# Nanobody substitutions at the CI repressor interface

The target is the CI repressor, with the sequence: MAATPYHDWYLAEWLETLRLKQADLARLTDWDKRKVSHLVSGKQPYRRDEVNEAAFALNIQPFELLMPPERAMALRQLYASSLTIAAETQSPYVAEPPADPISTIRKSA

The starting nanobody, numbered sequentially along its chain, is: QVQLQESGGGLVQAGGSLRLSCAASGNSFSSMAMGWYRQAPGKEREFVAAITGLGRTAYADSVKGRFTISRDNAKNTVYLQMNSLKPEDTAVYYCASLSQQYWGQGTQVTVSS

Predicted complex (target, then binder):
Amino acid sequence: MAATPYHDWYLAEWLETLRLKQADLARLTDWDKRKVSHLVSGKQPYRRDEVNEAAFALNIQPFELLMPPERAMALRQLYASSLTIAAETQSPYVAEPPADPISTIRKSA
Amino acid sequence: QVQLQESGGGLVQAGGSLRLSCAASGNSFSSMAMGWYRQAPGKEREFVAAITGLGRTAYADSVKGRFTISRDNAKNTVYLQMNSLKPEDTAVYYCASLSQQYWGQGTQVTVSS
Repeated sequence: MAATPYHDWYLAEWLETLRLKQADLARLTDWDKRKVSHLVSGKQPYRRDEVNEAAFALNIQPFELLMPPERAMALRQLYASSLTIAAETQSPYVAEPPADPISTIRKSA
Repeated sequence: QVQLQESGGGLVQAGGSLRLSCAASGNSFSSMAMGWYRQAPGKEREFVAAITGLGRTAYADSVKGRFTISRDNAKNTVYLQMNSLKPEDTAVYYCASLSQQYWGQGTQVTVSS
């Protein structure tokens, strides 16, 4: 029976997904190579500022470092689609409201 | 939302130079980390170069010293200056946000021997 693992971040998985080496992260964050190696391997616990600095360098949201990259990318596409739909439904010539009327107590004029 | 459009690809002799441009449209570009990736036929897409909003850069080992990434935030544009081109640099080059959330359509670079 395996011991219960501690939760960790997904920095290693993000580097793999983005096809970046640890040396690239070191350059993009200005972290030395030992710090990168220890944070990626989990030998060094991450802190709030390392989460923010890595996220800025990788152009991802800080919370995305705490989820698998595949899930983060799927959520981004869902969010982007919802914004496109919202922008399109604000057109002055939209014929129908976007919401299902079942839960609405009155229709807008 | 950000849209990316590459330009500047083409055919060039080995040893030659080419500059790729990536124009971004949409909201603020200045804080986005941007990158160039490339894909040769039958190969996986690979990282080429990146630049952060603070101007820090990183390069794949295969292009270091030959390629230079830069940005012009006033024009919302990222550049890839490619010098001393080799046939193995032949690929479709893609501009992307470094997070890979936004991608351009790609521009072909062909280096003849």

All structures and binding outcomes below come from computational prediction rather than measurement.

## Side-chain packing in CDR2 and CDR3

A58D in the binder is expected to lower affinity for the target sharply. In the starting design, this CDR2 alanine rests against target D24 and L28, whereas the variant yields no reliable complex. The aspartate probably suffers from lying beside another acid and a hydrophobic leucine.

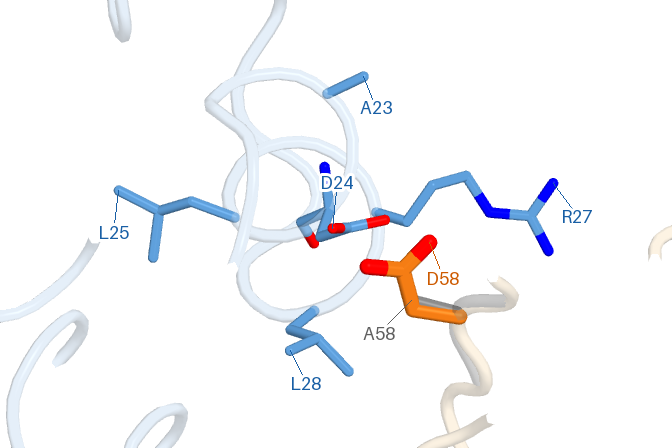
A58D overlaid on the earlier pose near target D24, R27 and L28, with the old side chain gray, the new one orange and target residues blue. Only one of the repeated predictions is pictured each time, with dashes for its possible hydrogen bonds; the description keeps to bonds found in a majority of the models.

Swap in Q100L and the nanobody is predicted to bind much more strongly. Both side chains at this CDR3 position contact target L18, but leucine plausibly suits that nonpolar partner better than a polar amide does. This design becomes the current lead.

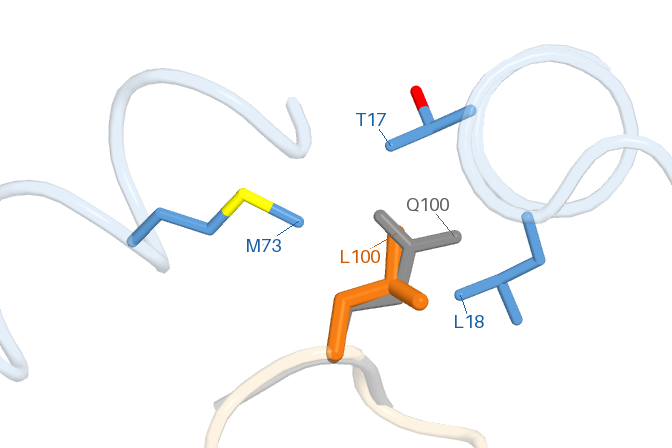
Q100L beside target T17, L18 and M73.

In this binder, L54Y greatly reduces predicted binding. The CDR2 leucine lies against target F56, and with tyrosine no dependable pose emerges. The larger, more rigid ring may not fit there.

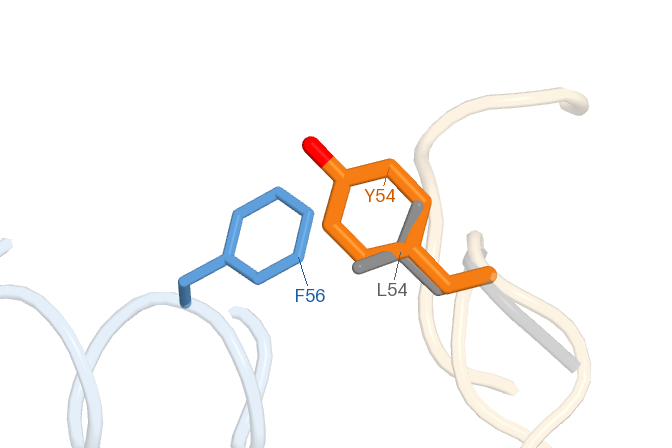
L54Y overlaid on the earlier pose near target F56.

L100I is expected to cause a large loss of affinity. Isoleucine keeps the contact with target L18 and also reaches target M73, so the contacts do not explain the loss. Since leucine outperforms both glutamine and its own β-branched isomer, shape seems to matter alongside hydrophobicity.

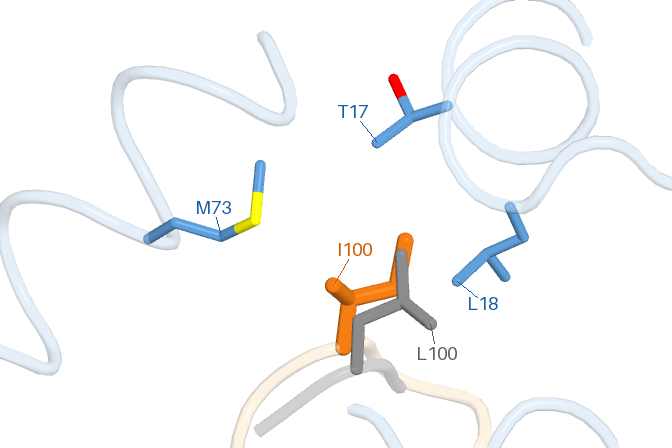
L100I beside target T17, L18 and M73.

With S99V, the modelled nanobody ends up a far weaker binder. The CDR3 serine sits against target N59 and hydrogen-bonds through its backbone to target R76. The valine variant has no trustworthy pose, suggesting that a branched side chain crowds this close approach.

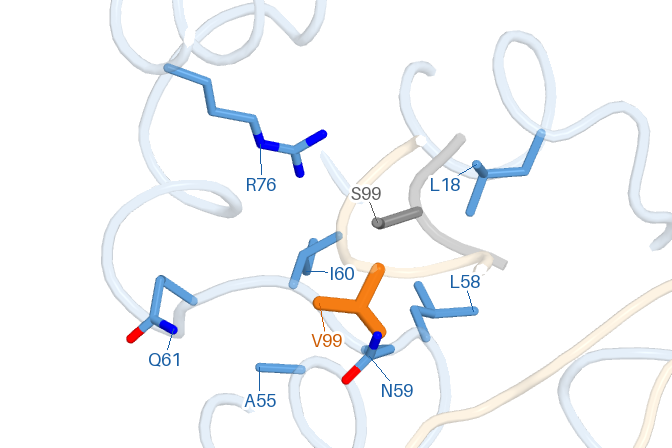
S99V overlaid on the earlier pose near target L58, N59, I60 and R76.

## CDR1 and CDR2 near target L28 and F56

L54D leaves predicted binding essentially unaltered. Aspartate touches target F56 as leucine does. Binder R56 gains a hydrogen bond to the backbone of target L28 but loses touch with target D30, and binder R45 loses its backbone hydrogen bond to target R19. Position 54 appears more sensitive to bulk than to polarity, and the current lead keeps leucine.

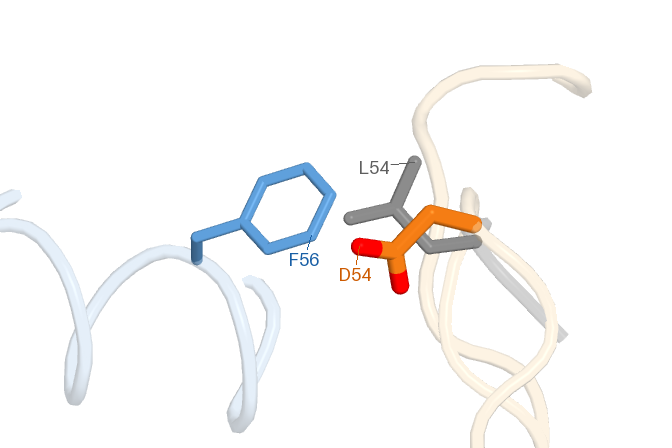
L54D beside target F56.

T52I is expected to lower affinity substantially. The CDR2 threonine contacts target L28. Isoleucine retains that contact and extends to target A57, while binder A33 settles against target N59. The added contacts do not account for the decline, although the larger side chain may strain the fit.

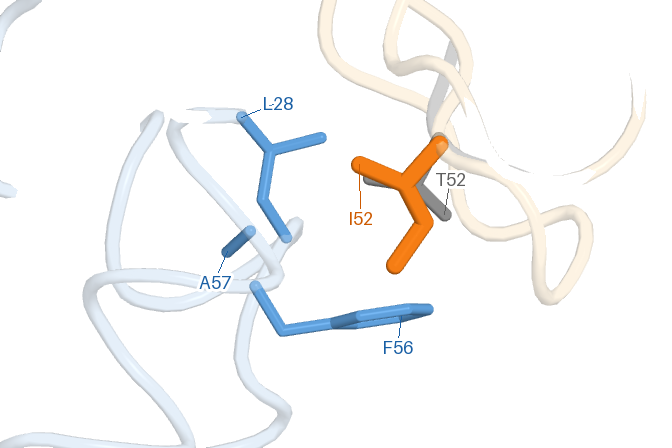
T52I beside target L28, F56 and A57.

Swap in T52W and the predicted result is also a much weaker binder. The threonine's packing on target L28 gives way to a complex that cannot be placed with confidence. Both larger hydrophobic replacements fare poorly, which suggests limited room at position 52.

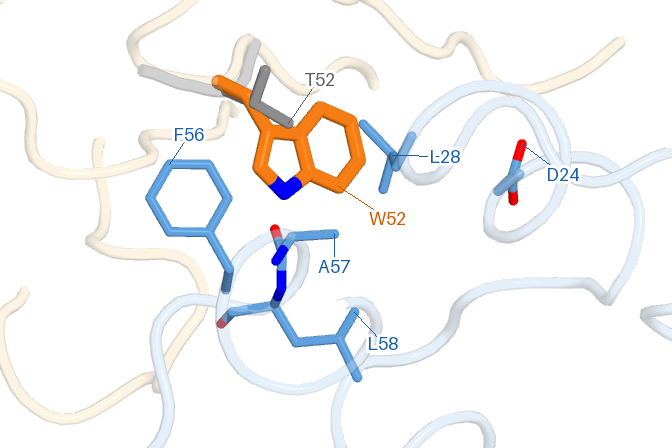
T52W overlaid on the earlier pose near target L28, F56, A57 and L58.

In CDR1, A33I strongly reduces computed binding. The alanine only grazes target A57 and N59, and the isoleucine variant gives no reliable pose. A light contact here probably does not mean there is a cavity to fill.

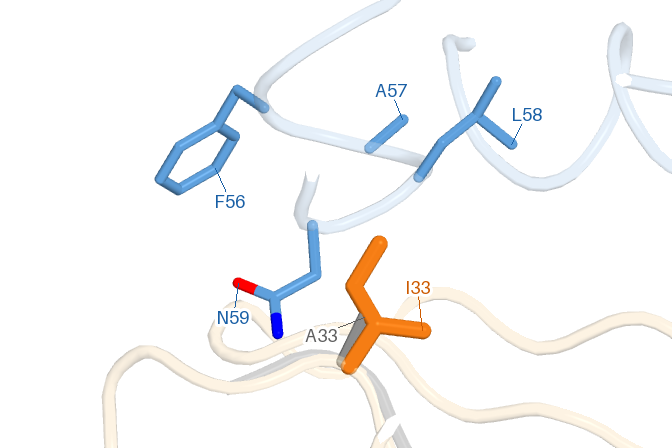
A33I overlaid on the earlier pose near target F56, A57, L58 and N59.

## CDR3 near target L58 and N59

L98D is expected to weaken affinity severely. The binder's leucine packs against target L58, and with aspartate the binding geometry becomes uncertain. The substitution likely trades a hydrophobic contact for a charge that is costly to shield from water.

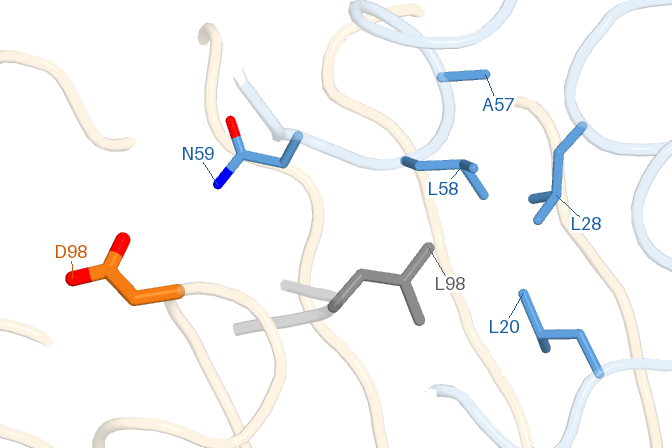
L98D overlaid on the earlier pose near target L20, L28, A57 and L58.

With S99Q, the nanobody is predicted to bind far more weakly. Glutamine preserves the contact with target N59 and the backbone hydrogen bond to target R76. It also packs against that arginine, and binder A33 meets target N59. No lost contact explains the result, but together with valine it suggests that side chains larger than serine are unfavorable.

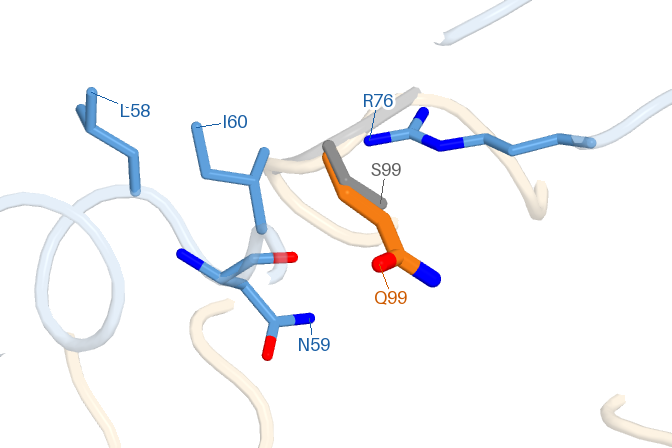
S99Q near target L58, N59, I60 and R76, with the earlier binder overlaid on the new pose.

## Around target L28 and R76

In this binder, A58V greatly reduces modelled binding. Valine keeps the alanine's contacts with target D24 and L28 and adds target R27, but binder T52 loses its contact with target L28. Because a neutral replacement and an acidic one both do badly, size is probably a constraint at this position.

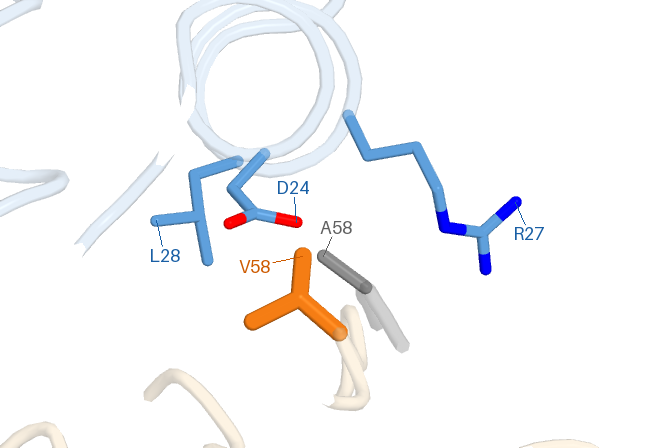
A58V beside target D24, R27 and L28.

Q101I is expected to lower affinity, though less drastically. Glutamine and isoleucine at this CDR3 position both lie against target R76, so the contacts offer no clear cause. A polar amide may simply be the better neighbor for a charged arginine.

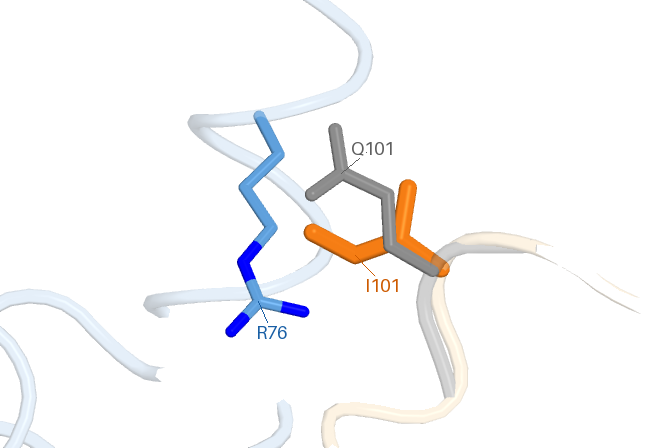
Q101I beside target R76.

Swap in A50L and the nanobody ends up a much weaker binder in the prediction. This CDR2 alanine touches target L28, and the leucine variant has no well-defined pose. As at binder positions 52 and 58, there appears to be little spare room around that target leucine.

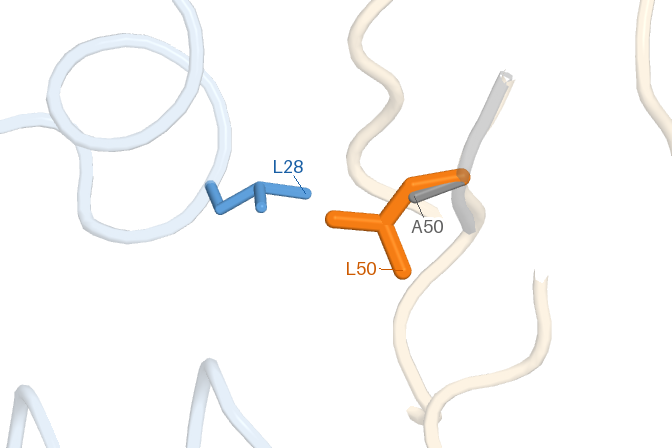
A50L overlaid on the earlier pose near target L28.

R56H markedly reduces predicted binding. In the current lead, the CDR2 arginine runs along target L28, T29 and D30 and forms a salt bridge with the aspartate. Histidine contacts only L28, through packing and a hydrogen bond to its backbone. The shorter, mostly neutral side chain probably cannot replace arginine's reach and charge.

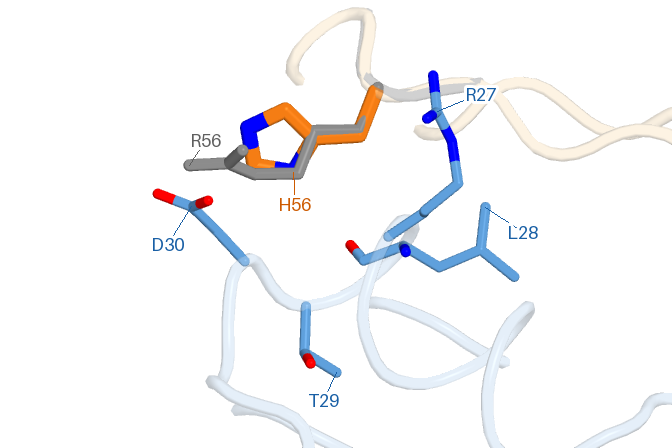
R56H near target R27, L28, T29 and D30, with the earlier binder overlaid on the new pose.

## The CDR3 backbone and CDR2 positions 54 to 59

S99G is expected to raise affinity for the target. Glycine gives up the serine's packing on target N59 but keeps the backbone hydrogen bond to target R76. It also restores a backbone-to-backbone hydrogen bond with target L58, seen in the starting design but not after Q100L. Removing the side chain plausibly lets the main chain fit more closely, consistent with the losses for valine and glutamine. The current lead now carries Q100L+S99G.

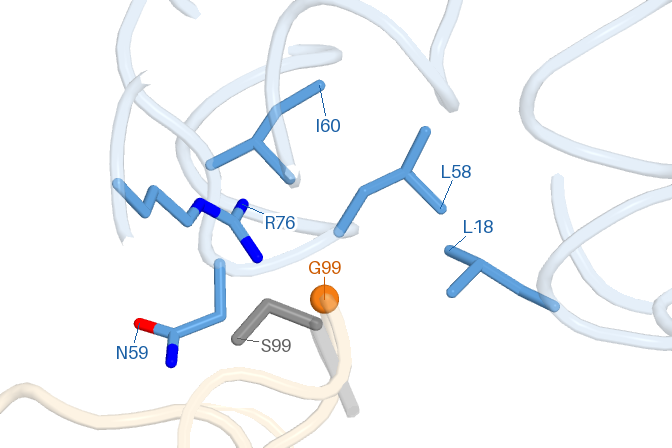
S99G beside target L58, N59, I60 and R76.

Swap in R56D and the nanobody is predicted to be a far weaker binder. The arginine's contacts with target L28, T29 and D30 disappear, and aspartate finds no stable partner. The pose shifts, and binder Q101 separates from target R76. As with histidine, lost length and positive charge are likely factors, and target D30 may also repel the new acid.

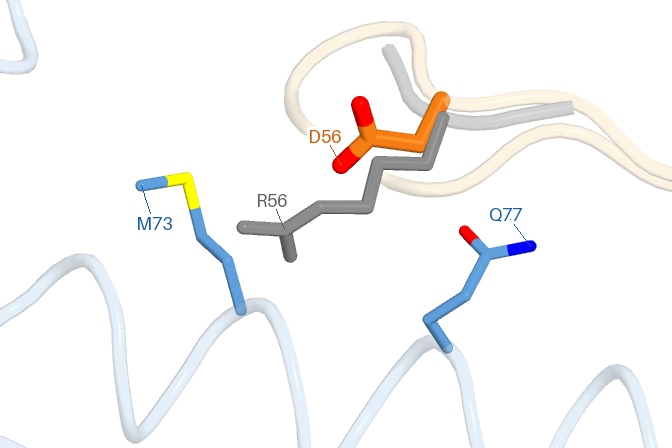
R56D with the earlier binder overlaid on the new pose, showing target M73 and Q77.

In the Q100L+S99G background, L54D does not appreciably alter predicted binding. The contact with target F56 persists, while binder R56 loses its contact with target T29. This again suggests that position 54 need not be hydrophobic. The substitution is not carried forward.

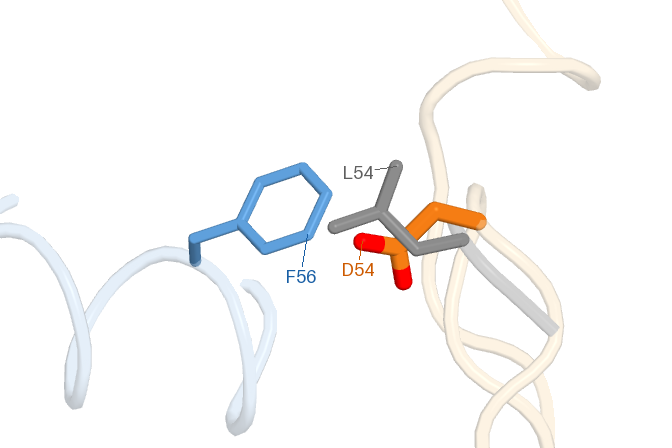
L54D near target F56, with the earlier binder overlaid on the new pose.

Y59L is expected to leave affinity for the target about the same. Tyrosine and leucine at this CDR2 position both merely brush target D24, so the side chain probably contributes little. The current lead retains tyrosine.

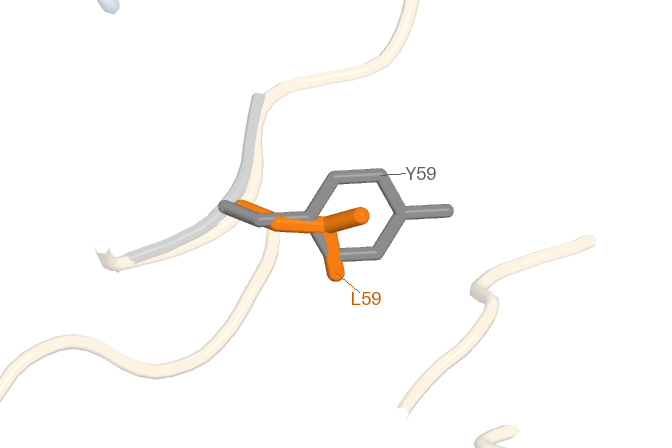
Y59L with the earlier binder overlaid on the new pose and no target residue close enough to be drawn.

## The final interface

The best design overall is Q100L+S99G, which has a confidently modelled interface and is predicted to bind much more strongly than the starting nanobody. Its sequence is: QVQLQESGGGLVQAGGSLRLSCAASGNSFSSMAMGWYRQAPGKEREFVAAITGLGRTAYADSVKGRFTISRDNAKNTVYLQMNSLKPEDTAVYYCASLGLQYWGQGTQVTVSS

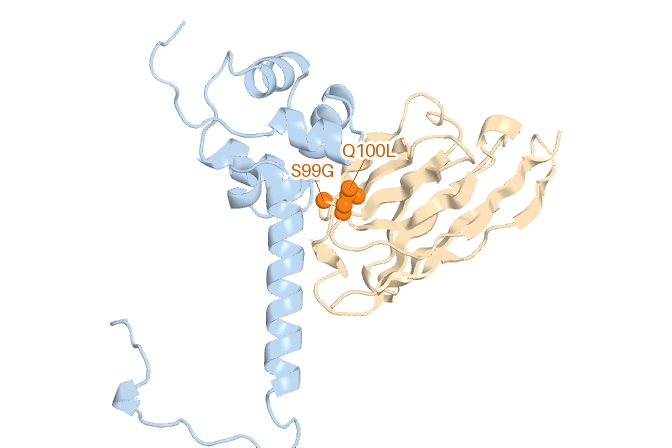
The final complex, with the target pale blue, the binder pale orange and the substituted positions of Q100L+S99G shown as orange spheres.

In CDR3, the predictions favor leucines on either side of a glycine. Binder L98 packs against target L58, and binder L100 against target L18 and M73. Between them, G99 makes backbone hydrogen bonds to target L58 and R76. Glutamine is preferred to isoleucine at binder position 101, where it lies against target R76 and, in the final design, hydrogen-bonds to target N59.

In CDR2, the predictions favor the small residues A50, T52 and A58 around target L28, with the long, positive R56 reaching toward target T29 and D30. Binder position 54 accepts leucine or aspartate, and position 59 accepts tyrosine or leucine. The framework also contributes, although no substitution tests it: binder Y37 and F47 pack along target L18 to D24, while binder E44 and D61 form salt bridges with target R19 and K21, respectively.

The predictions disfavor added bulk at binder positions 33, 50, 52, 58 and 99, tyrosine at 54, histidine at 56, isoleucine at 100, and aspartate at 56, 58 or 98. Overall, they favor a close fit of small side chains and well-placed leucines over larger residues that merely touch more of the target.